Interface edits in an antibody Fv against a Lentzea helix-turn-helix protein

The target was a sigma factor-like helix-turn-helix DNA-binding protein from Lentzea, possibly a single domain of it: MTTRGTRTPGAGLVADALSALEPEHRVVVVRAFYGGESVTELSAALGLSRAVVKFRLHLGLHAFRKALQENGVMES

The starting design was an antibody Fv: VH: EVKLVESGGGLVQPGGSRKLSCAASGFTFSKYFMAWVRQAPGKGPEWVAFITQKGKNTYYADTVTGRFTISRENAKNTLYLEMSSLRSEDTAMYYCARQEFIGLFFGPFDYWGQGTSVTVSS VL: DVVMTQTPLSLPVSLGDQASISCRSSQSLKIFGGDSALHWYLQKPGQSPKLLIYKGSNRFSGVPDRFSGSGSGTDFTLKISRVEAEDLGVYFCSQNLLGNITFGGGTKLEIK

Residues are numbered sequentially along each chain; H: and L: mark the antibody's heavy and light chains, and unprefixed residues belong to the target. All structures and outcomes were computed, and none was confirmed by experiment.

At the start, CDR-H3 lay against a largely hydrophobic helical surface, with H:Phe101 on Leu68 and Val73, H:Leu104 on Phe33, Phe64 and Arg65, and H:Phe106 on Leu13 and Val14. CDR-H2 reached Gly10, Gly12 and Leu13 near the target's N-terminus and Val73 and Met74 in its C-terminal loop. The light chain met the stretch from Ala32 to Gly36. Each step was compared with the baseline, the best design up to that point.

Step 1. The edits were H:isoleucine 102 to leucine and H:phenylalanine 105 to tryptophan in CDR-H3, and L:leucine 97 to valine in CDR-L3. H:Ile102 had grazed Glu75 and Ser76, H:Phe105 had rested on Phe33 and Tyr34, and L:Leu97 had brushed Tyr34. The variant was predicted to bind worse and was discarded. The pose moved, and although L:Val97 settled against Tyr34, H:Trp105 only skimmed it and left Phe33. The larger indole may have fitted poorly, but the edits were not separated.

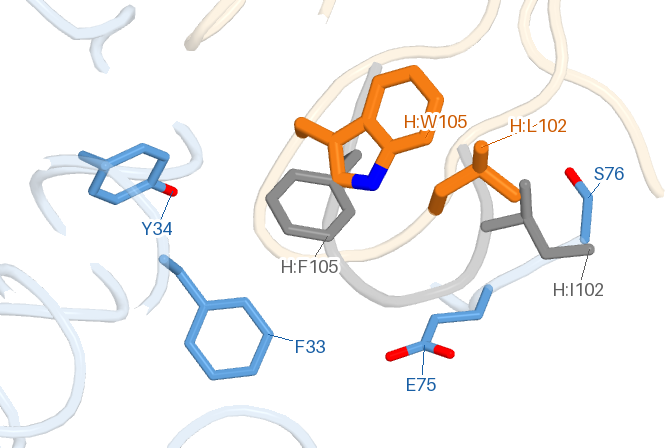
H:Phe105 to tryptophan and H:Ile102 to leucine near Phe33, Tyr34, Glu75 and Ser76, with old side chains gray, new ones orange and target residues blue. Throughout, dashed lines are the polar contacts of just the one model drawn; only those that persist from model to model count as bonds in the text.

Step 2. In CDR-H2, the edit was H:phenylalanine 50 to isoleucine, replacing a ring that lay on Gly10 and Leu13. This was predicted to stabilize the complex and became the baseline. H:Ile50 packed against Pro9 instead, and H:Tyr59 gained a hydrogen bond to Asp16. The smaller side chain probably let the target's N-terminal segment sit more comfortably.

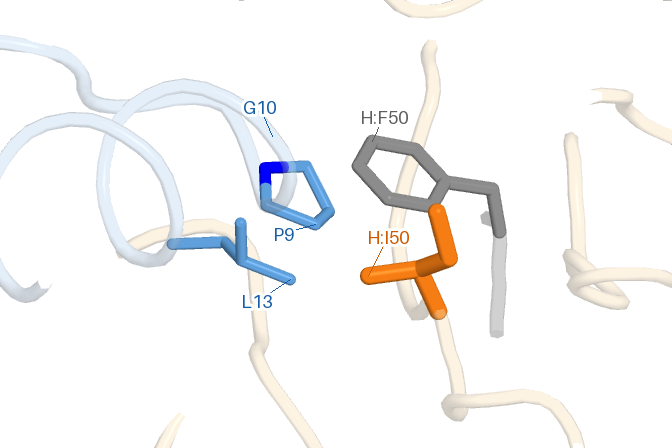
H:Phe50 to isoleucine beside Pro9, Gly10 and Leu13.

Step 3. The edit L:glycine 99 to tryptophan altered a CDR-L3 residue that shared a main-chain hydrogen bond with Ala11. Predicted binding was far worse, and the baseline stood. No reliable pose emerged, plausibly because so close an approach between backbones left no room for an indole.

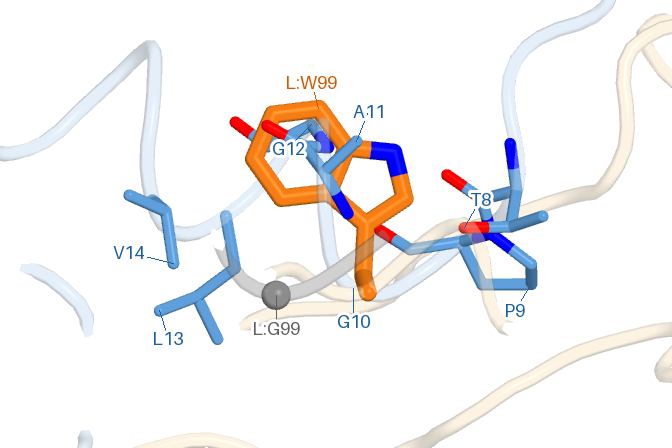
L:Gly99 to tryptophan, overlaid on the baseline pose, with Thr8 through Val14.

Step 4. In CDR-L1, the edit was L:phenylalanine 32 to leucine, where the old residue both packed on Phe33 and hydrogen-bonded to it through the backbone. The variant was predicted to bind worse and was dropped. Leucine kept both interactions, while packing was lost elsewhere, at Gly10, Tyr34 and Gly72. The local contacts did not explain the decline.

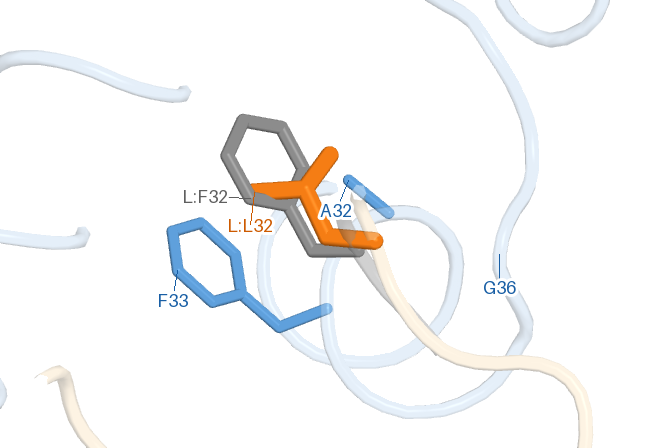
L:Phe32 to leucine beside Ala32, Phe33 and Gly36.

Step 5. CDR-H3 received H:phenylalanine 101 to leucine and H:leucine 104 to methionine. H:Phe101 had covered Leu68, Val73 and Glu75, while H:Leu104 had contacted Phe33, Phe64 and Arg65, with a backbone hydrogen bond to Tyr34. The pair was predicted to destabilize the complex severely and was not kept. The antibody could not be placed with confidence, suggesting that hydrophobicity alone was insufficient and that shape mattered at one or both sites.

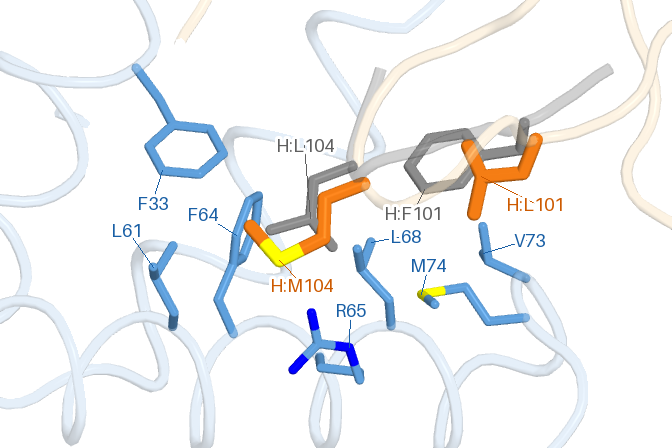
H:Leu104 to methionine and H:Phe101 to leucine among Phe33, Phe64, Arg65, Leu68 and Val73.

Step 6. The edit H:tyrosine 59 to isoleucine replaced a CDR-H2 residue that lay along Pro9, Gly12 and Leu13 and hydrogen-bonded to Asp16. The variant was predicted to bind much worse, leaving the baseline unchanged. Its pose was uncertain. Isoleucine has no side-chain hydrogen-bonding group, which this site may have required.

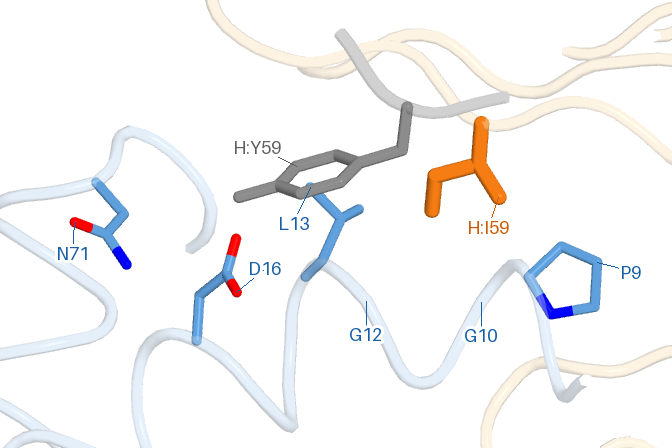
H:Tyr59 to isoleucine near Pro9, Gly12, Leu13 and Asp16.

Step 7. This step combined H:isoleucine 50 to phenylalanine, H:glutamine 53 to proline and L:isoleucine 101 to threonine. H:Ile50 had touched Pro9, H:Gln53 in CDR-H2 had packed on Met74 and hydrogen-bonded to its backbone, and L:Ile101 in CDR-L3 had grazed Thr8. The combination was predicted to destabilize the complex and was set aside. In a shifted pose, H:Phe50 returned to Gly10 and Leu13, H:Pro53 merely brushed Gly72, and L:Thr101 held no lasting contact. Undoing step 2 probably contributed, as may the lost hydrogen bond.

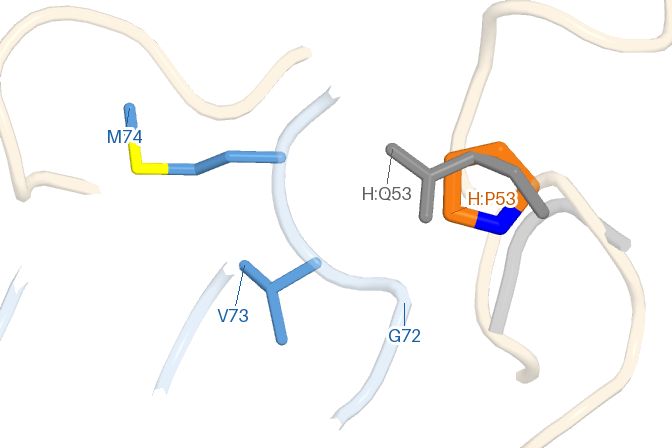
H:Gln53 to proline beside Gly72, Val73 and Met74.

Step 8. The edits were H:tyrosine 59 to aspartate and H:leucine 104 to phenylalanine. The tyrosine had spanned Pro9, Gly12, Leu13 and Asp16, and the leucine had sat on Phe33, Phe64 and Arg65. This variant was predicted to bind better, and both edits entered the baseline. H:Asp59 formed a salt bridge with Arg7, and H:Phe104 extended the leucine's packing to Leu61, Leu68 and Met74 while retaining the backbone bond to Tyr34. H:Asn57 gained a hydrogen bond to the Asn71 backbone, whereas H:Gln53 released Met74. Charge pairing and fuller hydrophobic packing were both plausible causes.

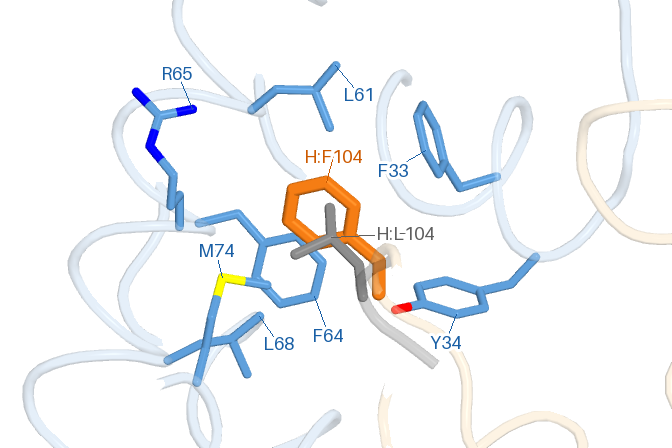
H:Leu104 to phenylalanine among Phe33, Tyr34, Leu61, Phe64, Arg65, Leu68 and Met74.

Step 9. The edit H:phenylalanine 101 to proline concerned a ring now lying against Val14, Leu68, Val73 and Met74. It was predicted to destabilize the complex greatly and was rejected. No dependable pose was found. Proline probably could not span that patch and may also have distorted CDR-H3.

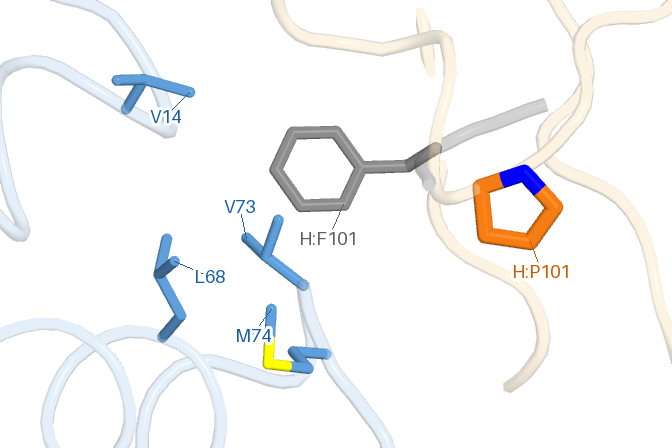
H:Phe101 to proline, overlaid on the baseline pose, with Val14, Leu68, Val73 and Met74.

Step 10. Here H:threonine 52 to methionine in CDR-H2 accompanied L:lysine 30 to tyrosine in CDR-L1. The threonine had rested on Gly72 and Val73, and the lysine on Gly36. Binding was predicted to be far worse, so neither edit was retained. The model settled on no clear arrangement. Both old residues had faced glycines, close to the target's backbone, and either bulkier replacement could have caused crowding.

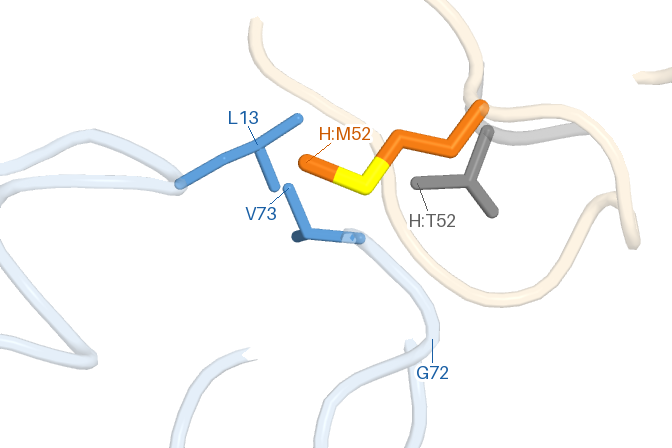
H:Thr52 to methionine, overlaid on the baseline pose, with Leu13, Gly72 and Val73.

Step 11. The edits were H:phenylalanine 101 to isoleucine, H:phenylalanine 104 to valine and, in CDR-L3, L:asparagine 100 to glutamine. The rings had shared the hydrophobic surface around Leu68 and Met74, while the asparagine had no persistent contact. The variant was predicted to bind much worse and was abandoned. It lacked a trustworthy pose, most likely because the shorter, β-branched side chains left that surface underfilled.

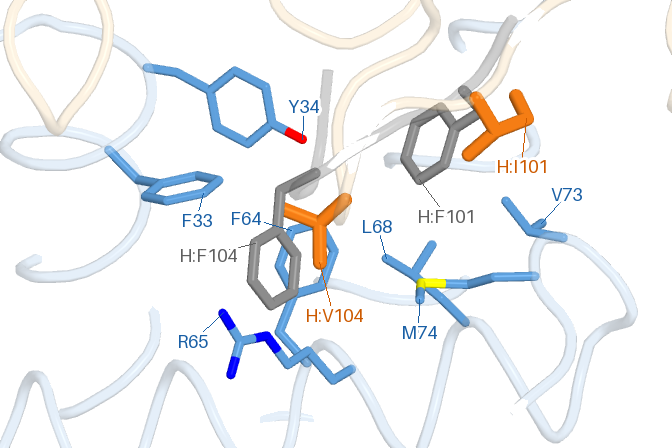
H:Phe104 to valine and H:Phe101 to isoleucine near Phe33, Phe64, Leu68, Val73 and Met74.

Step 12. The CDR-H3 edits H:glutamate 100 to asparagine and H:glycine 107 to threonine were joined by L:phenylalanine 32 to leucine. Neither heavy-chain residue had steadily touched the target, and L:Phe32 still packed on Phe33 and bonded to its backbone. The set was predicted to stabilize the complex and became the baseline. L:Leu32 kept those interactions and added Ala32, while H:Asn100 and H:Thr107 made no steady contact. Because leucine alone had been unfavorable in step 4, the gain may have come from indirect effects on CDR-H3 or from the altered background.

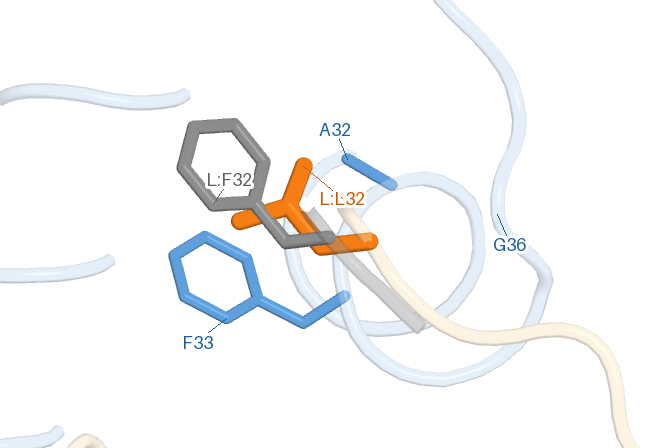
L:Phe32 to leucine with Ala32, Phe33 and Gly36.

Step 13. The light chain received L:isoleucine 31 to valine, L:leucine 32 to proline and L:asparagine 100 to valine. L:Ile31 had skimmed Phe33 and Gly36, L:Leu32 had held Ala32 and Phe33, and L:Asn100 now lay on Thr8 and Ala11. A large destabilization was predicted, and the baseline remained. No pose could be assigned reliably. Proline lacks an amide hydrogen and may have disrupted the backbone pairing with Phe33, although either valine could have contributed.

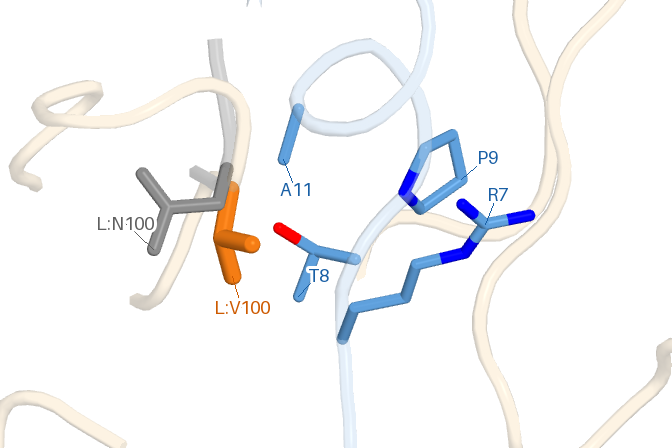
L:Asn100 to valine, overlaid on the baseline pose, with Arg7, Thr8, Pro9 and Ala11.

Step 14. In CDR-L1, L:isoleucine 31 to glycine removed a side chain that only lightly touched Phe33 and Gly36. The variant was predicted to bind far worse and was not adopted. Glycine still grazed both residues, along with Ala32, and the small gains and losses elsewhere did not account for so large an effect. Isoleucine may have braced the loop, which glycine would leave more flexible.

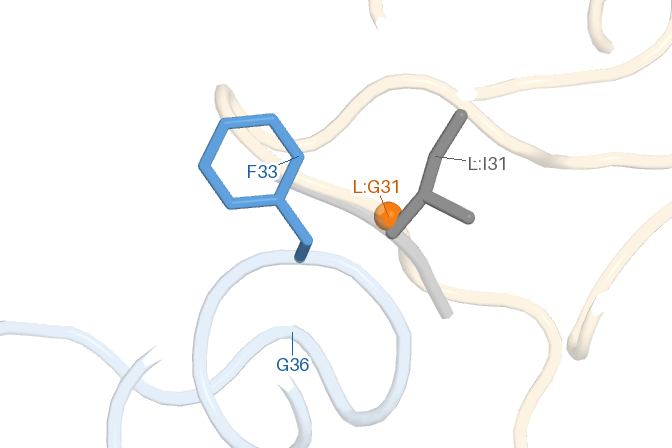
L:Ile31 to glycine near Phe33 and Gly36.

Step 15. The edit H:phenylalanine 104 to methionine replaced the ring seated among Phe33, Leu61, Phe64, Arg65, Leu68 and Met74. Worse binding was predicted, and phenylalanine stayed. Methionine reached the same residues and kept the backbone bond to Tyr34, so any difference probably lay in the snugger fit of a rigid ring. The survival of the pose hinted that H:Leu101 had been the greater problem in step 5, albeit on another baseline.

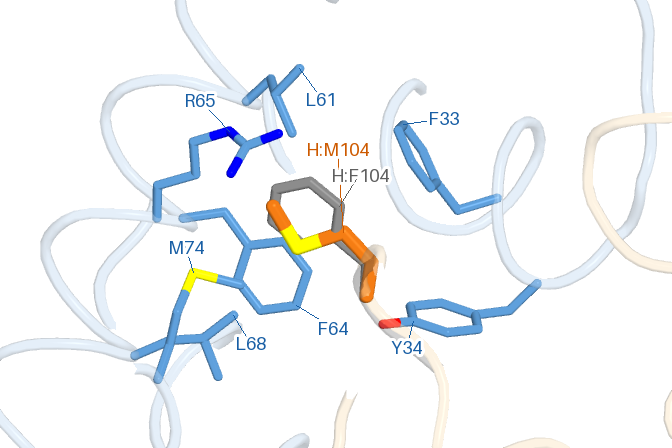
H:Phe104 to methionine among Phe33, Tyr34, Leu61, Phe64, Arg65, Leu68 and Met74.

Step 16. The edits were H:phenylalanine 101 to tryptophan and L:lysine 30 to leucine, at residues contacting Val14, Leu68, Val73 and Met74, and Gly36, respectively. They were predicted to destabilize the complex sharply and were discarded. L:Leu30 still met Gly36, but both H:Trp101 and H:Phe104 lost Met74. The indole may have displaced the target's C-terminal loop, though loss of the lysine's charge could also have mattered.

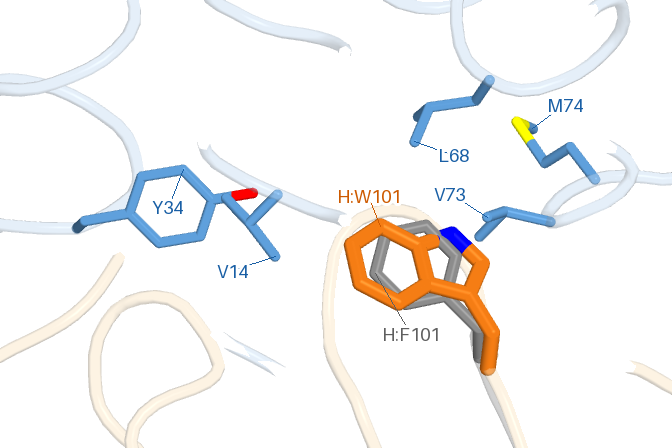
H:Phe101 to tryptophan with Val14, Tyr34, Leu68, Val73 and Met74.

The best design came from step 12 and carried H:Ile50, H:Asp59, H:Asn100, H:Phe104, H:Thr107 and L:Leu32. It had a confidently modelled interface and was predicted to bind far better than the start: VH: EVKLVESGGGLVQPGGSRKLSCAASGFTFSKYFMAWVRQAPGKGPEWVAIITQKGKNTDYADTVTGRFTISRENAKNTLYLEMSSLRSEDTAMYYCARQNFIGFFFTPFDYWGQGTSVTVSS VL: DVVMTQTPLSLPVSLGDQASISCRSSQSLKILGGDSALHWYLQKPGQSPKLLIYKGSNRFSGVPDRFSGSGSGTDFTLKISRVEAEDLGVYFCSQNLLGNITFGGGTKLEIK

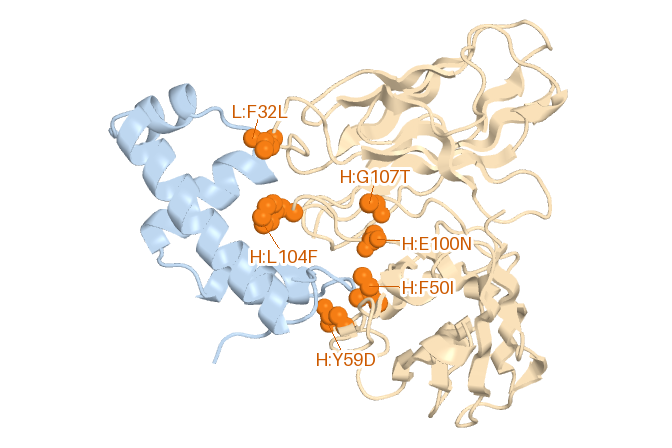
The whole final complex, with the target pale blue, the binder pale orange and side chains that differ from the start as orange spheres.

For this target, the predictions favored phenylalanines at H:101 and H:104, covering the hydrophobic surface of Val14, Phe33, Leu61, Phe64, Leu68, Val73 and Met74, with H:Phe105 against Phe33 and Tyr34. Along the N-terminal segment, they favored a compact hydrophobic residue at H:50 against Pro9, a polar group at H:59, with aspartate pairing with Arg7 in the best design, and glycine at L:99. In CDR-L1, they favored isoleucine at L:31 and a hydrophobic residue at L:32 that preserved the backbone bond to Phe33.

The predictions argued against bulk at L:99, isoleucine at H:59, glycine at L:31, proline at H:101 and methionine in place of H:Phe104. Every other replacement tried at H:101, enlargement of H:Thr52 or H:Phe105, replacement of L:Lys30 and proline at L:32 also accompanied worse predicted binding, but only in combinations, so those cautions were less certain.